A glutamate on a helix of the target served as a shared hydrogen-bond partner for two loops of the starting binder. The target was a thiamine-binding protein domain-containing protein from Planctomycetota, possibly just one domain of it, and the binder was a 126-residue nanobody. All structures and binding changes described here were predicted by computation, not observed.

Target sequence: MRVQAEVSLYPLRTGKLSGPVKEFCDVLRSHGLSVETRSMSTLVTGESDKLFDAVKEGFDVAAQRTEIVIDCRISNACPEAAGQKLTENERVD

Starting nanobody: EVQLVESGGGLVQAGDSLRLSCTASGRTDGAVYMAWFRQAPGKEREFVSVIHTYLLKADYADSVRGRFSISADSAKNTVYLQMNSLKPEDTAVYYCAVLAPTKSYTGLRPKEAKHWGQGTQVTVSS

Predicted structure:
């Protein structure tokens, strides 16, 4: 089933966020998820089994660098509205 | 889309070493699992090696285990295949690929590739 998630990654012992966030997002995209980075969060849409597998793998990638917290809110309430704020042509694919 | 460019192929003698490179360009986001496959004349494309470019976990086909080594430099979007103790049966076109995510590194088949490079010829003379 399709799901939408808002995901935030928090390194606990460093202020350097760009490397771990990029690697985390690369893992999500490799699983075929749509990933939109926003100023305060990352919006993720796709199939639920792919999302959970990707978040687990992304956690492993980020956790090997430092202690982290991942904060996720996941919903199945938006099947046709996934990524609705932008058209397909306006997204970075 | 991602584009994959292989280099480093050539003609060598049995027992020699050769190092292949594969550089990803374009949309490299999502190019996390990278692999080498090879195709000998008259044969199907077969798995050689795979690496998770961030975890640096790797595996190999049994026919090359102990002789070939895969590595990654994610800052350069590049993976390498170091081929040592080359044998005539290693003669093939070597293809770089981006794979779909996998939980098992054993039994990987060409259908798991999302993108392919153009290939580089490796010829090992006896």
């Amino acid at each position: 089933m399709r799901v939408q998630a808002e995901v935030s990654l928090y390194p606990l012992r460093t202020g350097k966020l760009s490397g771990p966030v990029k690697e985390f997002c690369d893992v999500l995209r490799s699983h075929g998820l749509s990933v939109e980075t926003r100023s305060m969060s990352t919006l993720v849409t796709g199939e639920s089994d792919k999302l959970f597998d990707a978040v687990k793998e992304g956690f492993d990638v980020a956790a090997q660098r430092t202690e982290i917290v991942i904060d996720c809110r996941i919903s199945n309430a938006c099947p046709e509205a996934a990524g609705q704020k932008l058209t397909e042509n306006e997204r970075v694919d | 889309e991602v584009q994959l460019v292989e280099s480093g192929g050539g003609l060598v003698q049995a027992g020699d070493s050769l190092r292949l490179s594969c550089t990803a360009s374009g949309r490299t986001d999502g190019a996390v699992y990278m692999a080498w496959f090879r195709q000998a004349p008259g044969k199907e494309r077969e798995f050689v090696s795979v690496i998770h470019t961030y975890l640096l976990k790797a595996d190999y086909a049994d026919s090359v285990r102990g002789r070939f080594s895969i590595s990654a430099d994610s800052a350069k979007n590049t993976v390498y295949l170091q081929m040592n103790s080359l044998k005539p049966e290693d003669t093939a076109v070597y293809y770089c690929a981006v794979l779909a995510p996998t939980k098992s590194y054993t039994g990987l088949r060409p259908k798991e590739a999302k993108h392919w490079g153009q290939g580089t010829q490796v010829t090992v003379s006896s």

Residues are numbered sequentially along each chain, without an antibody numbering scheme. The glutamate was the target's E57, hydrogen-bonded by the binder's Y33 in CDR1 and H52 in CDR2. Also in CDR1, D29 formed a salt bridge with target R29, and V32 rested on target D26, V27 and S30. From CDR2, Y54 lay across target E23, D26 and V61, hydrogen-bonding to D26 and making a backbone hydrogen bond with Q64, while L55 covered target D60 and V61. From CDR3, P101 sat against target S30 and H31, K103 paired with target D53, and K114 hydrogen-bonded to the backbone of target S30.

Each candidate was made from the template, the best design up to that point, and compared with it. Mutations always refer to the binder.

## Candidate 1: L99M

Due to L99M, the predicted interaction was severely undermined. L99 in CDR3 had made no lasting contact with the target, yet with the more flexible methionine the binder could not be placed reliably. The contacts did not explain the loss, and the starting design remained the template.

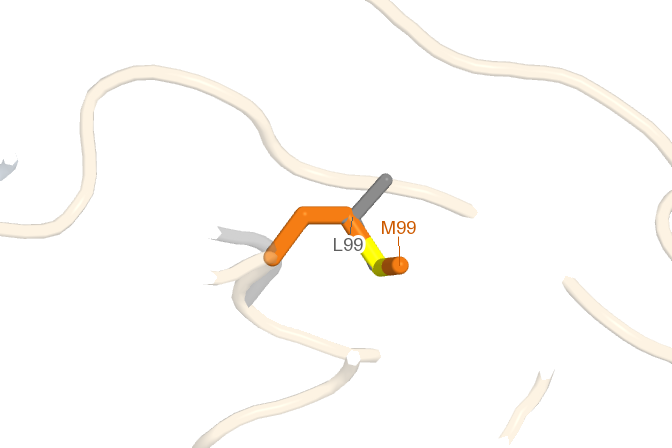
L99M overlaid on the template's pose, with the old side chain gray and the new one orange; target residues, blue in these close-ups, are too distant to appear. Here and below, any dashes link polar atoms that lie close in one sampled model; the text counts only contacts that most of the models share.

## Candidate 2: R27S, G30D, P101S

The R27S, G30D, P101S form of the binder was predicted to grip the target far less tightly, and had no dependable pose. In CDR1, R27 had made no stable contact and G30 had only grazed target D26, R29 and S30. The new aspartate may have been repelled by D26, while serine at 101 gave up the proline ring that had rested on target S30 and H31. The effects could not be separated, and none of the mutations was kept.

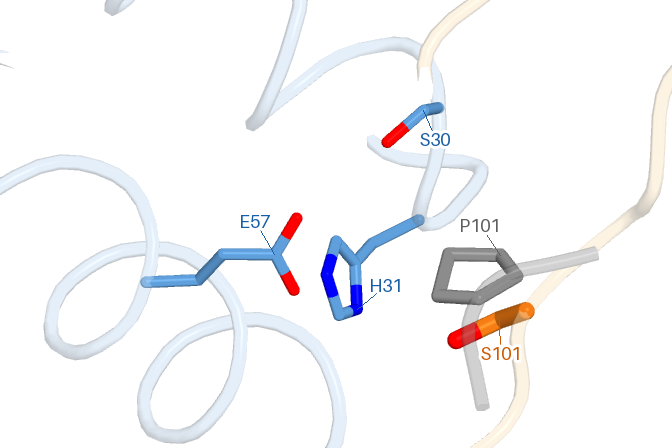
P101S overlaid on the template's pose, with target S30, H31 and E57.

## Candidate 3: H52L, Y54D, P101E

With H52L, Y54D and P101E, predicted binding deteriorated sharply, and no credible complex emerged. A leucine side chain could not replace the hydrogen bond from H52 to target E57. Aspartate at 54 put a negative charge where the tyrosine had met the acidic E23 and D26, and glutamate displaced the proline beside H31. Lost packing and charge repulsion were both plausible causes.

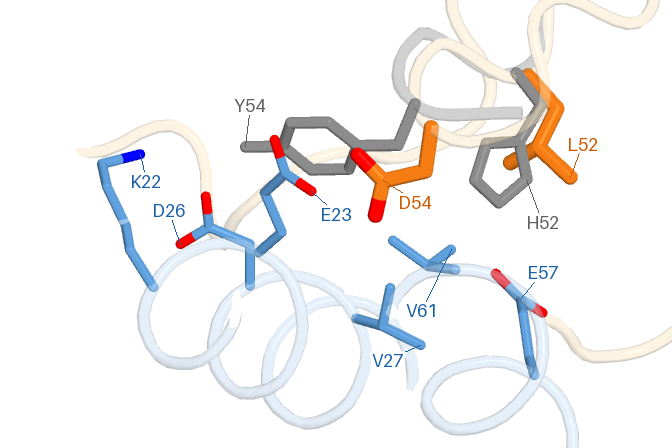
Y54D and H52L overlaid on the template's pose, with target K22, E23, D26, V27, E57 and V61.

## Candidate 4: K114R

Relative to the template, K114R made the nanobody an about equivalent binder in the prediction. Arginine hydrogen-bonded to the backbone of target S30 just as lysine had, suggesting that either long, basic donor suited the spot. The template stayed unchanged.

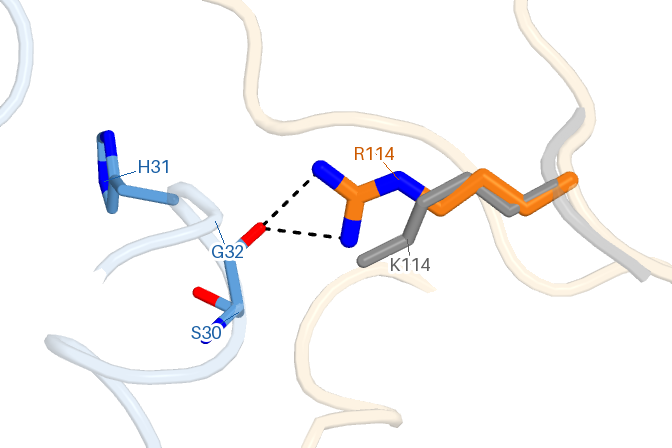
K114R with target S30, H31 and G32.

## Candidate 5: R27W, V32L, Y54F

Due to R27W, V32L and Y54F together, the modelled interaction was greatly weakened, leaving no reliable pose. Phenylalanine kept the ring of Y54 but lacked the hydroxyl suited to hydrogen bonding with target D26. Leucine may have been too large for the place V32 occupied against target D26, V27 and S30, and tryptophan added bulk at a position with no stable contact. The set was discarded.

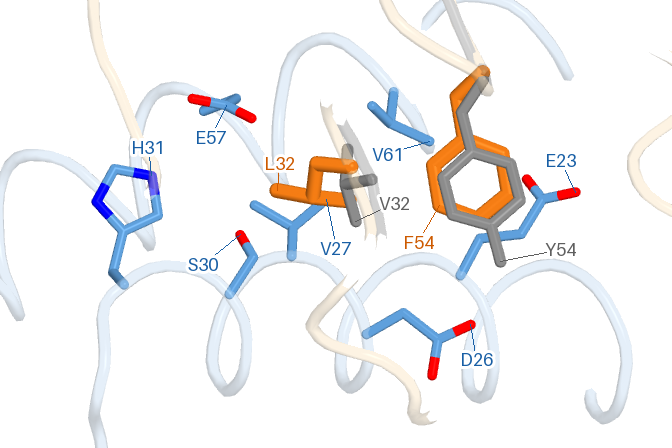
Y54F and V32L overlaid on the template's pose, with target E23, D26, V27, S30, H31, E57 and V61.

## Candidate 6: G107N

The G107N form was expected to hold the target much less tightly and could not be positioned with confidence. G107 had no persistent target contact to lose. Glycine permits backbone shapes and close approaches that larger residues hinder, so an indirect effect on CDR3 was possible. The glycine was retained.

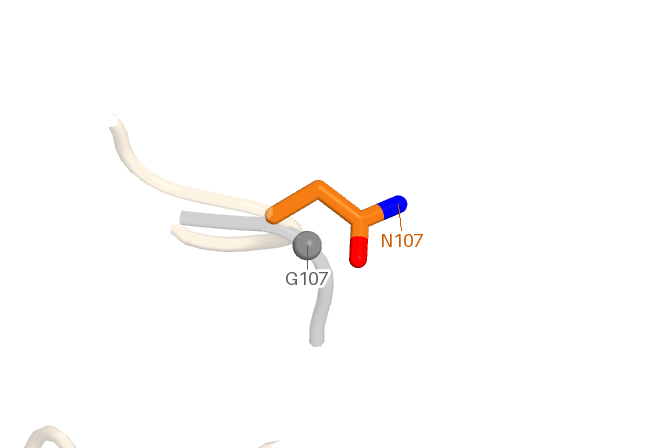
G107N, with no target residue near enough to be drawn.

## Candidate 7: R27T, L55K, P101K

With R27T, L55K and P101K, computed binding declined relative to the template. Position 27 stayed out of contact. K55 still packed against target V61 but no longer against D60, despite their opposite charges, and K101 only brushed target S30 and H31.

The changes spread further. Binder D29 lost its salt bridge with target R29 and approached the like-charged D26, Y33 stopped packing against E57, and K114 lost its hydrogen bond to S30. A new backbone hydrogen bond from binder G30 to target D26 apparently did not compensate, and the candidate was set aside.

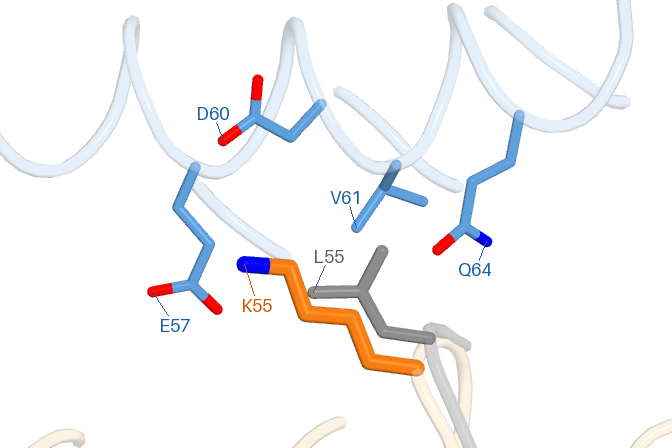
L55K with target E57, D60, V61 and Q64.

## Candidate 8: R27F, G30F, H52N

Relative to the template, R27F, G30F and H52N gave a far poorer predicted binder, with no trustworthy pose. Two aromatic rings entered CDR1, one where glycine had skimmed target D26, R29 and S30 and room was probably limited. Asparagine could donate a hydrogen bond, but may not have reached target E57 as H52 had. None was carried forward.

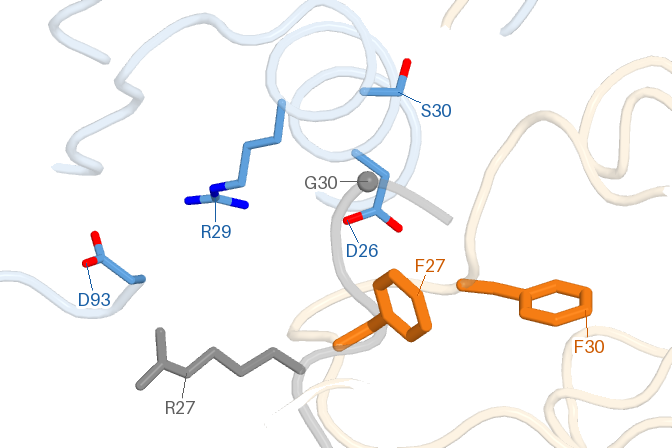
G30F and R27F overlaid on the template's pose, with target D26, R29, S30 and D93.

## Candidate 9: R27T, Y33K, K103R

Due to R27T, Y33K and K103R, the predicted interaction was badly undermined, and the binder's placement became uncertain. Lysine complemented the charge of target E57, but lacked the ring with which Y33 had packed against it while hydrogen-bonding. Arginine at 103 could in principle have kept the salt bridge to target D53, and position 27 had no contact to lose. The tyrosine was thus the likeliest loss, though it was not isolated. The template stood.

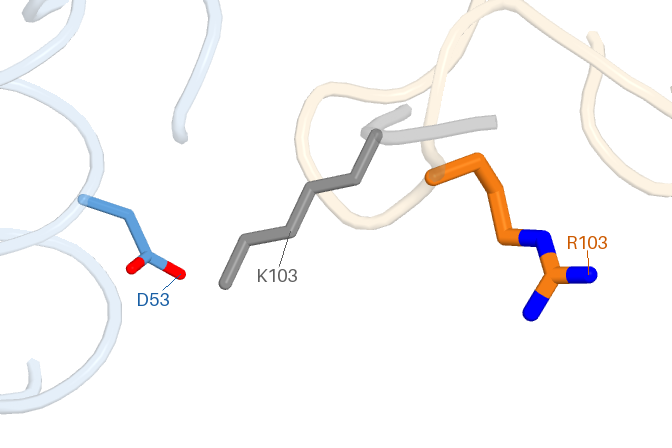
K103R overlaid on the template's pose, with target D53.

## Candidate 10: D29E, Y105L, K114R

The D29E, Y105L, K114R form was predicted to grip the target more tightly. E29 still packed against target R29, although the salt bridge was gone. Neither tyrosine nor leucine at 105 in CDR3 held a target contact, and R114 preserved the hydrogen bond to the S30 backbone. K114R alone had been neutral, which pointed toward the other mutations or the combination, but the contacts did not account for the gain. This candidate became the template.

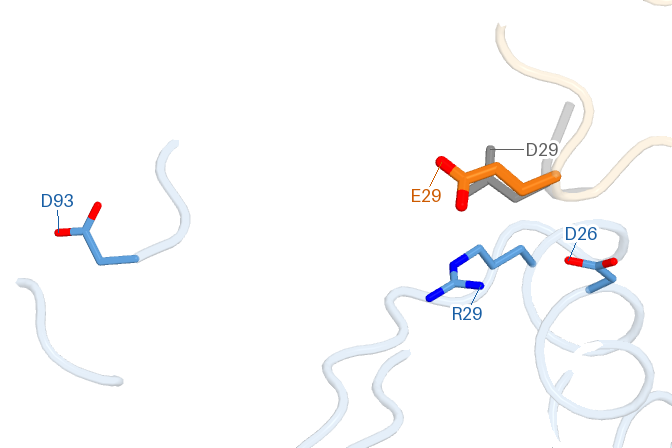
D29E with target D26, R29 and D93.

## Candidate 11: E29Y, G30I, L55N

With E29Y, G30I and L55N, modelled binding fell far below that of the new template. Y29 packed against target D26 as well as R29, while I30 merely grazed S30. N55 gave up the leucine's packing on target D60 and V61, only brushing V61 and Q64. A small polar amide was probably a poor cover for the nonpolar V61, though the CDR1 mutations may have contributed. All were dropped.

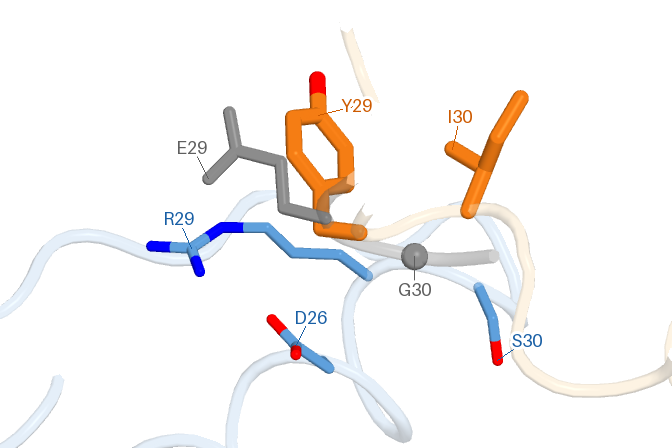
E29Y and G30I with target D26, R29 and S30.

## Candidate 12: E29D, G30S, P101K

Relative to the template, E29D, G30S and P101K made a much poorer binder in the prediction, without a dependable pose. Aspartate at 29 had been compatible with the starting complex, so suspicion fell more on the side chain added at 30 and the proline removed from beside target S30 and H31. The template was kept.

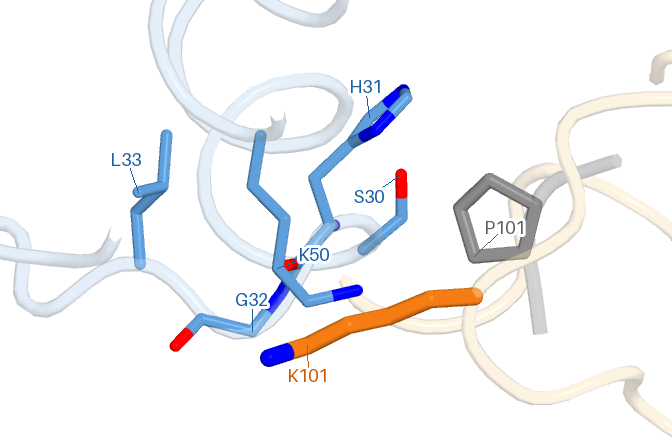
P101K overlaid on the template's pose, with target S30, H31, G32, L33 and K50.

## Candidate 13: T102P

Due to T102P, the predicted interaction was reinforced. Neither threonine nor proline at this CDR3 position made a lasting contact with the target. Proline restricts the backbone, and a second one next to P101 may have steadied the loop in a shape suited to target S30 and H31. This single mutation was carried into the template.

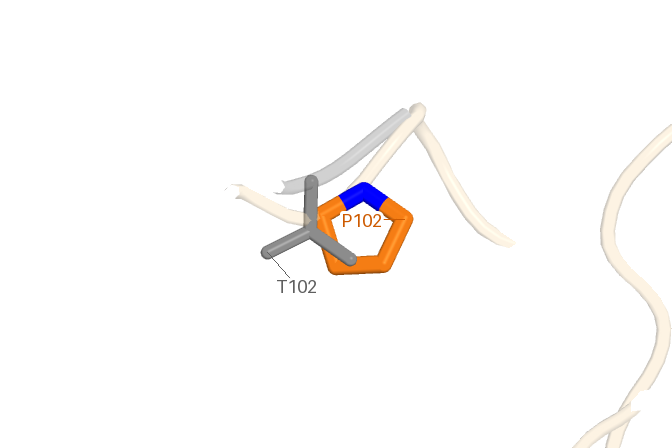
T102P, with no target residue within drawing distance.

## Candidate 14: E29D, Y33F, P101K

The E29D, Y33F, P101K form was expected to hold the target far more loosely. D29 regained the salt bridge to target R29, but F33, lacking a hydroxyl, lost the hydrogen bond to E57 and scarcely reached it. K101 packed against target H31 and made a backbone-to-backbone hydrogen bond with S30, while R114 lost its own bond to S30, as K114 had in candidate 7, which also carried P101K. The new polar contacts apparently did not offset the losses, and the set was rejected.

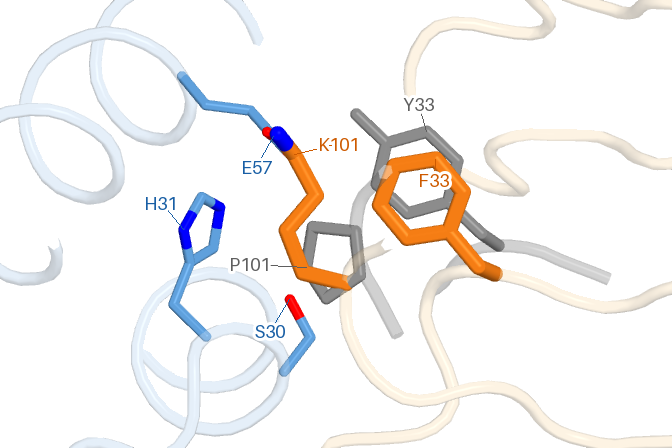
P101K and Y33F with target S30, H31 and E57.

## Candidate 15: V32T, Y54R, L55N

With V32T, Y54R and L55N, predicted binding deteriorated steeply, and no reliable complex was found. Each mutation made a packing residue more polar, at positions that had covered target V27 or V61. Arginine at 54 matched the acidic E23 and D26 in charge, but that did not rescue the combination, and the template was unchanged.

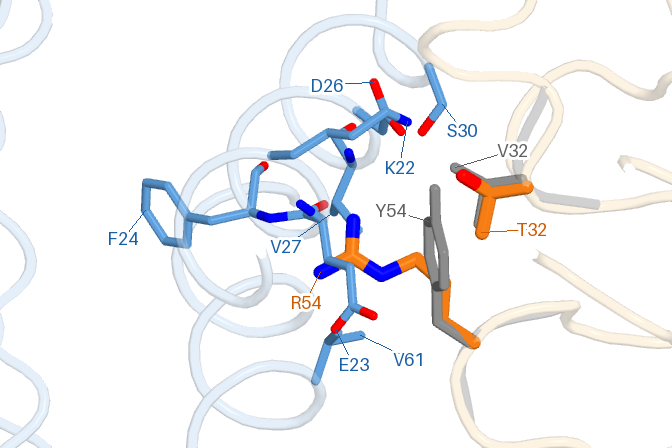
Y54R and V32T overlaid on the template's pose, with target K22, E23, F24, D26, V27, S30 and V61.

## Candidate 16: E29R, G30I, P101S

Relative to the template, E29R, G30I and P101S produced a far poorer predicted binder whose pose was uncertain. Arginine at 29 would have faced the target's own R29, isoleucine added bulk near target S30, and serine removed the ring beside H31. Any of these could have been responsible, and none was adopted.

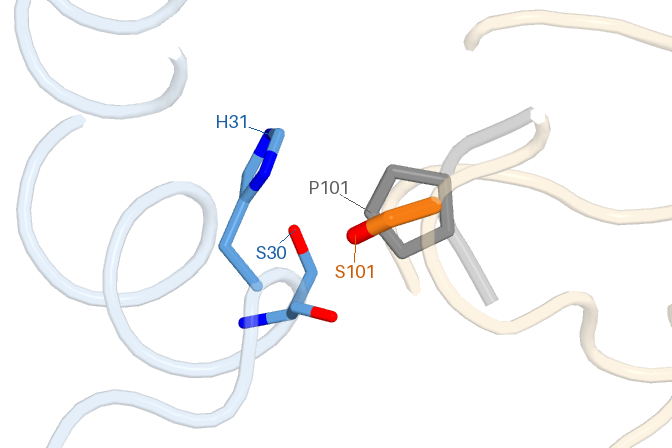
P101S overlaid on the template's pose, with target S30 and H31.

## Candidate 17: T53V, L99M, E112K

Due to T53V, L99M and E112K together, the modelled interaction was strengthened. Position 53 in CDR2 and positions 99 and 112 in CDR3 had no stable target contact before or after, so the contacts offered no explanation. Valine may have helped support its neighbors H52 and Y54, and the charge reversal at 112 may have suited the largely acidic site. L99M had been very harmful alone in the starting design, so its effect appeared to depend on the surrounding sequence. All three were kept.

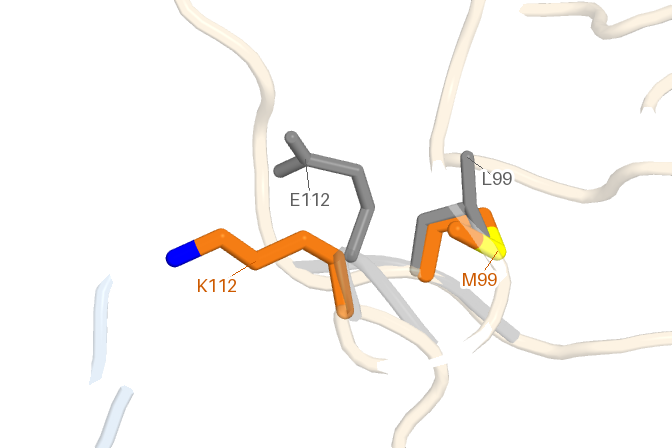
E112K and L99M, with no target residue close enough to appear.

## The resulting design

Candidate 17 was the best overall, with a confidently modelled interface and far better predicted binding than the start. It carried D29E, T53V, L99M, T102P, Y105L, E112K and K114R.

Final nanobody: EVQLVESGGGLVQAGDSLRLSCTASGRTEGAVYMAWFRQAPGKEREFVSVIHVYLLKADYADSVRGRFSISADSAKNTVYLQMNSLKPEDTAVYYCAVMAPPKSLTGLRPKKARHWGQGTQVTVSS

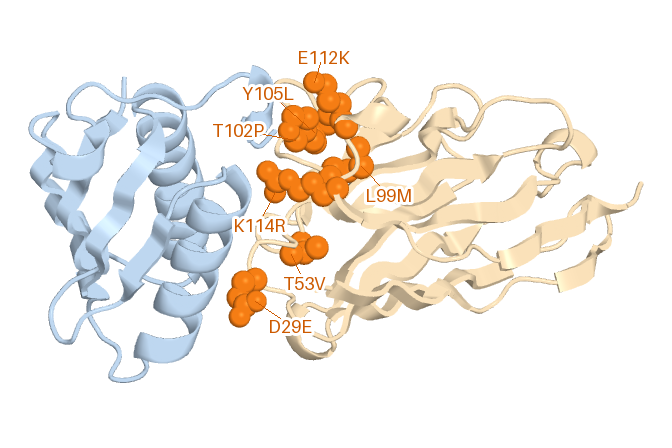
The final complex, with the target pale blue, the binder pale orange and side chains that differ from the start as orange spheres.

## What the target favored

The predictions favored preserving the starting core. Target E57 was served by hydrogen-bonding rings at binder positions 33 and 52, both of which also packed against it in the final design. Tyrosine at 54 combined a broad face for E23, D26 and V61 with a hydroxyl suited to D26. Compact nonpolar residues fitted the rest: V32 over target V27, L55 over D60 and V61, and P101 against S30 and H31. Position 114 accepted lysine or arginine as a donor to the S30 backbone. Glutamate at 29 packed against target R29, but neither of the starting salt bridges, to R29 or D53, featured in the final interface.

The predictions disfavored polar or charged replacements of the packing residues, loss of either contacting tyrosine's hydroxyl, and side chains at binder G30 or G107. Of these, only G107N was tested alone, so the other warnings rested on combinations. The predicted gains came mostly with mutations beside the contacts, most clearly proline at 102, while the residues facing the target's helices stayed largely as they were.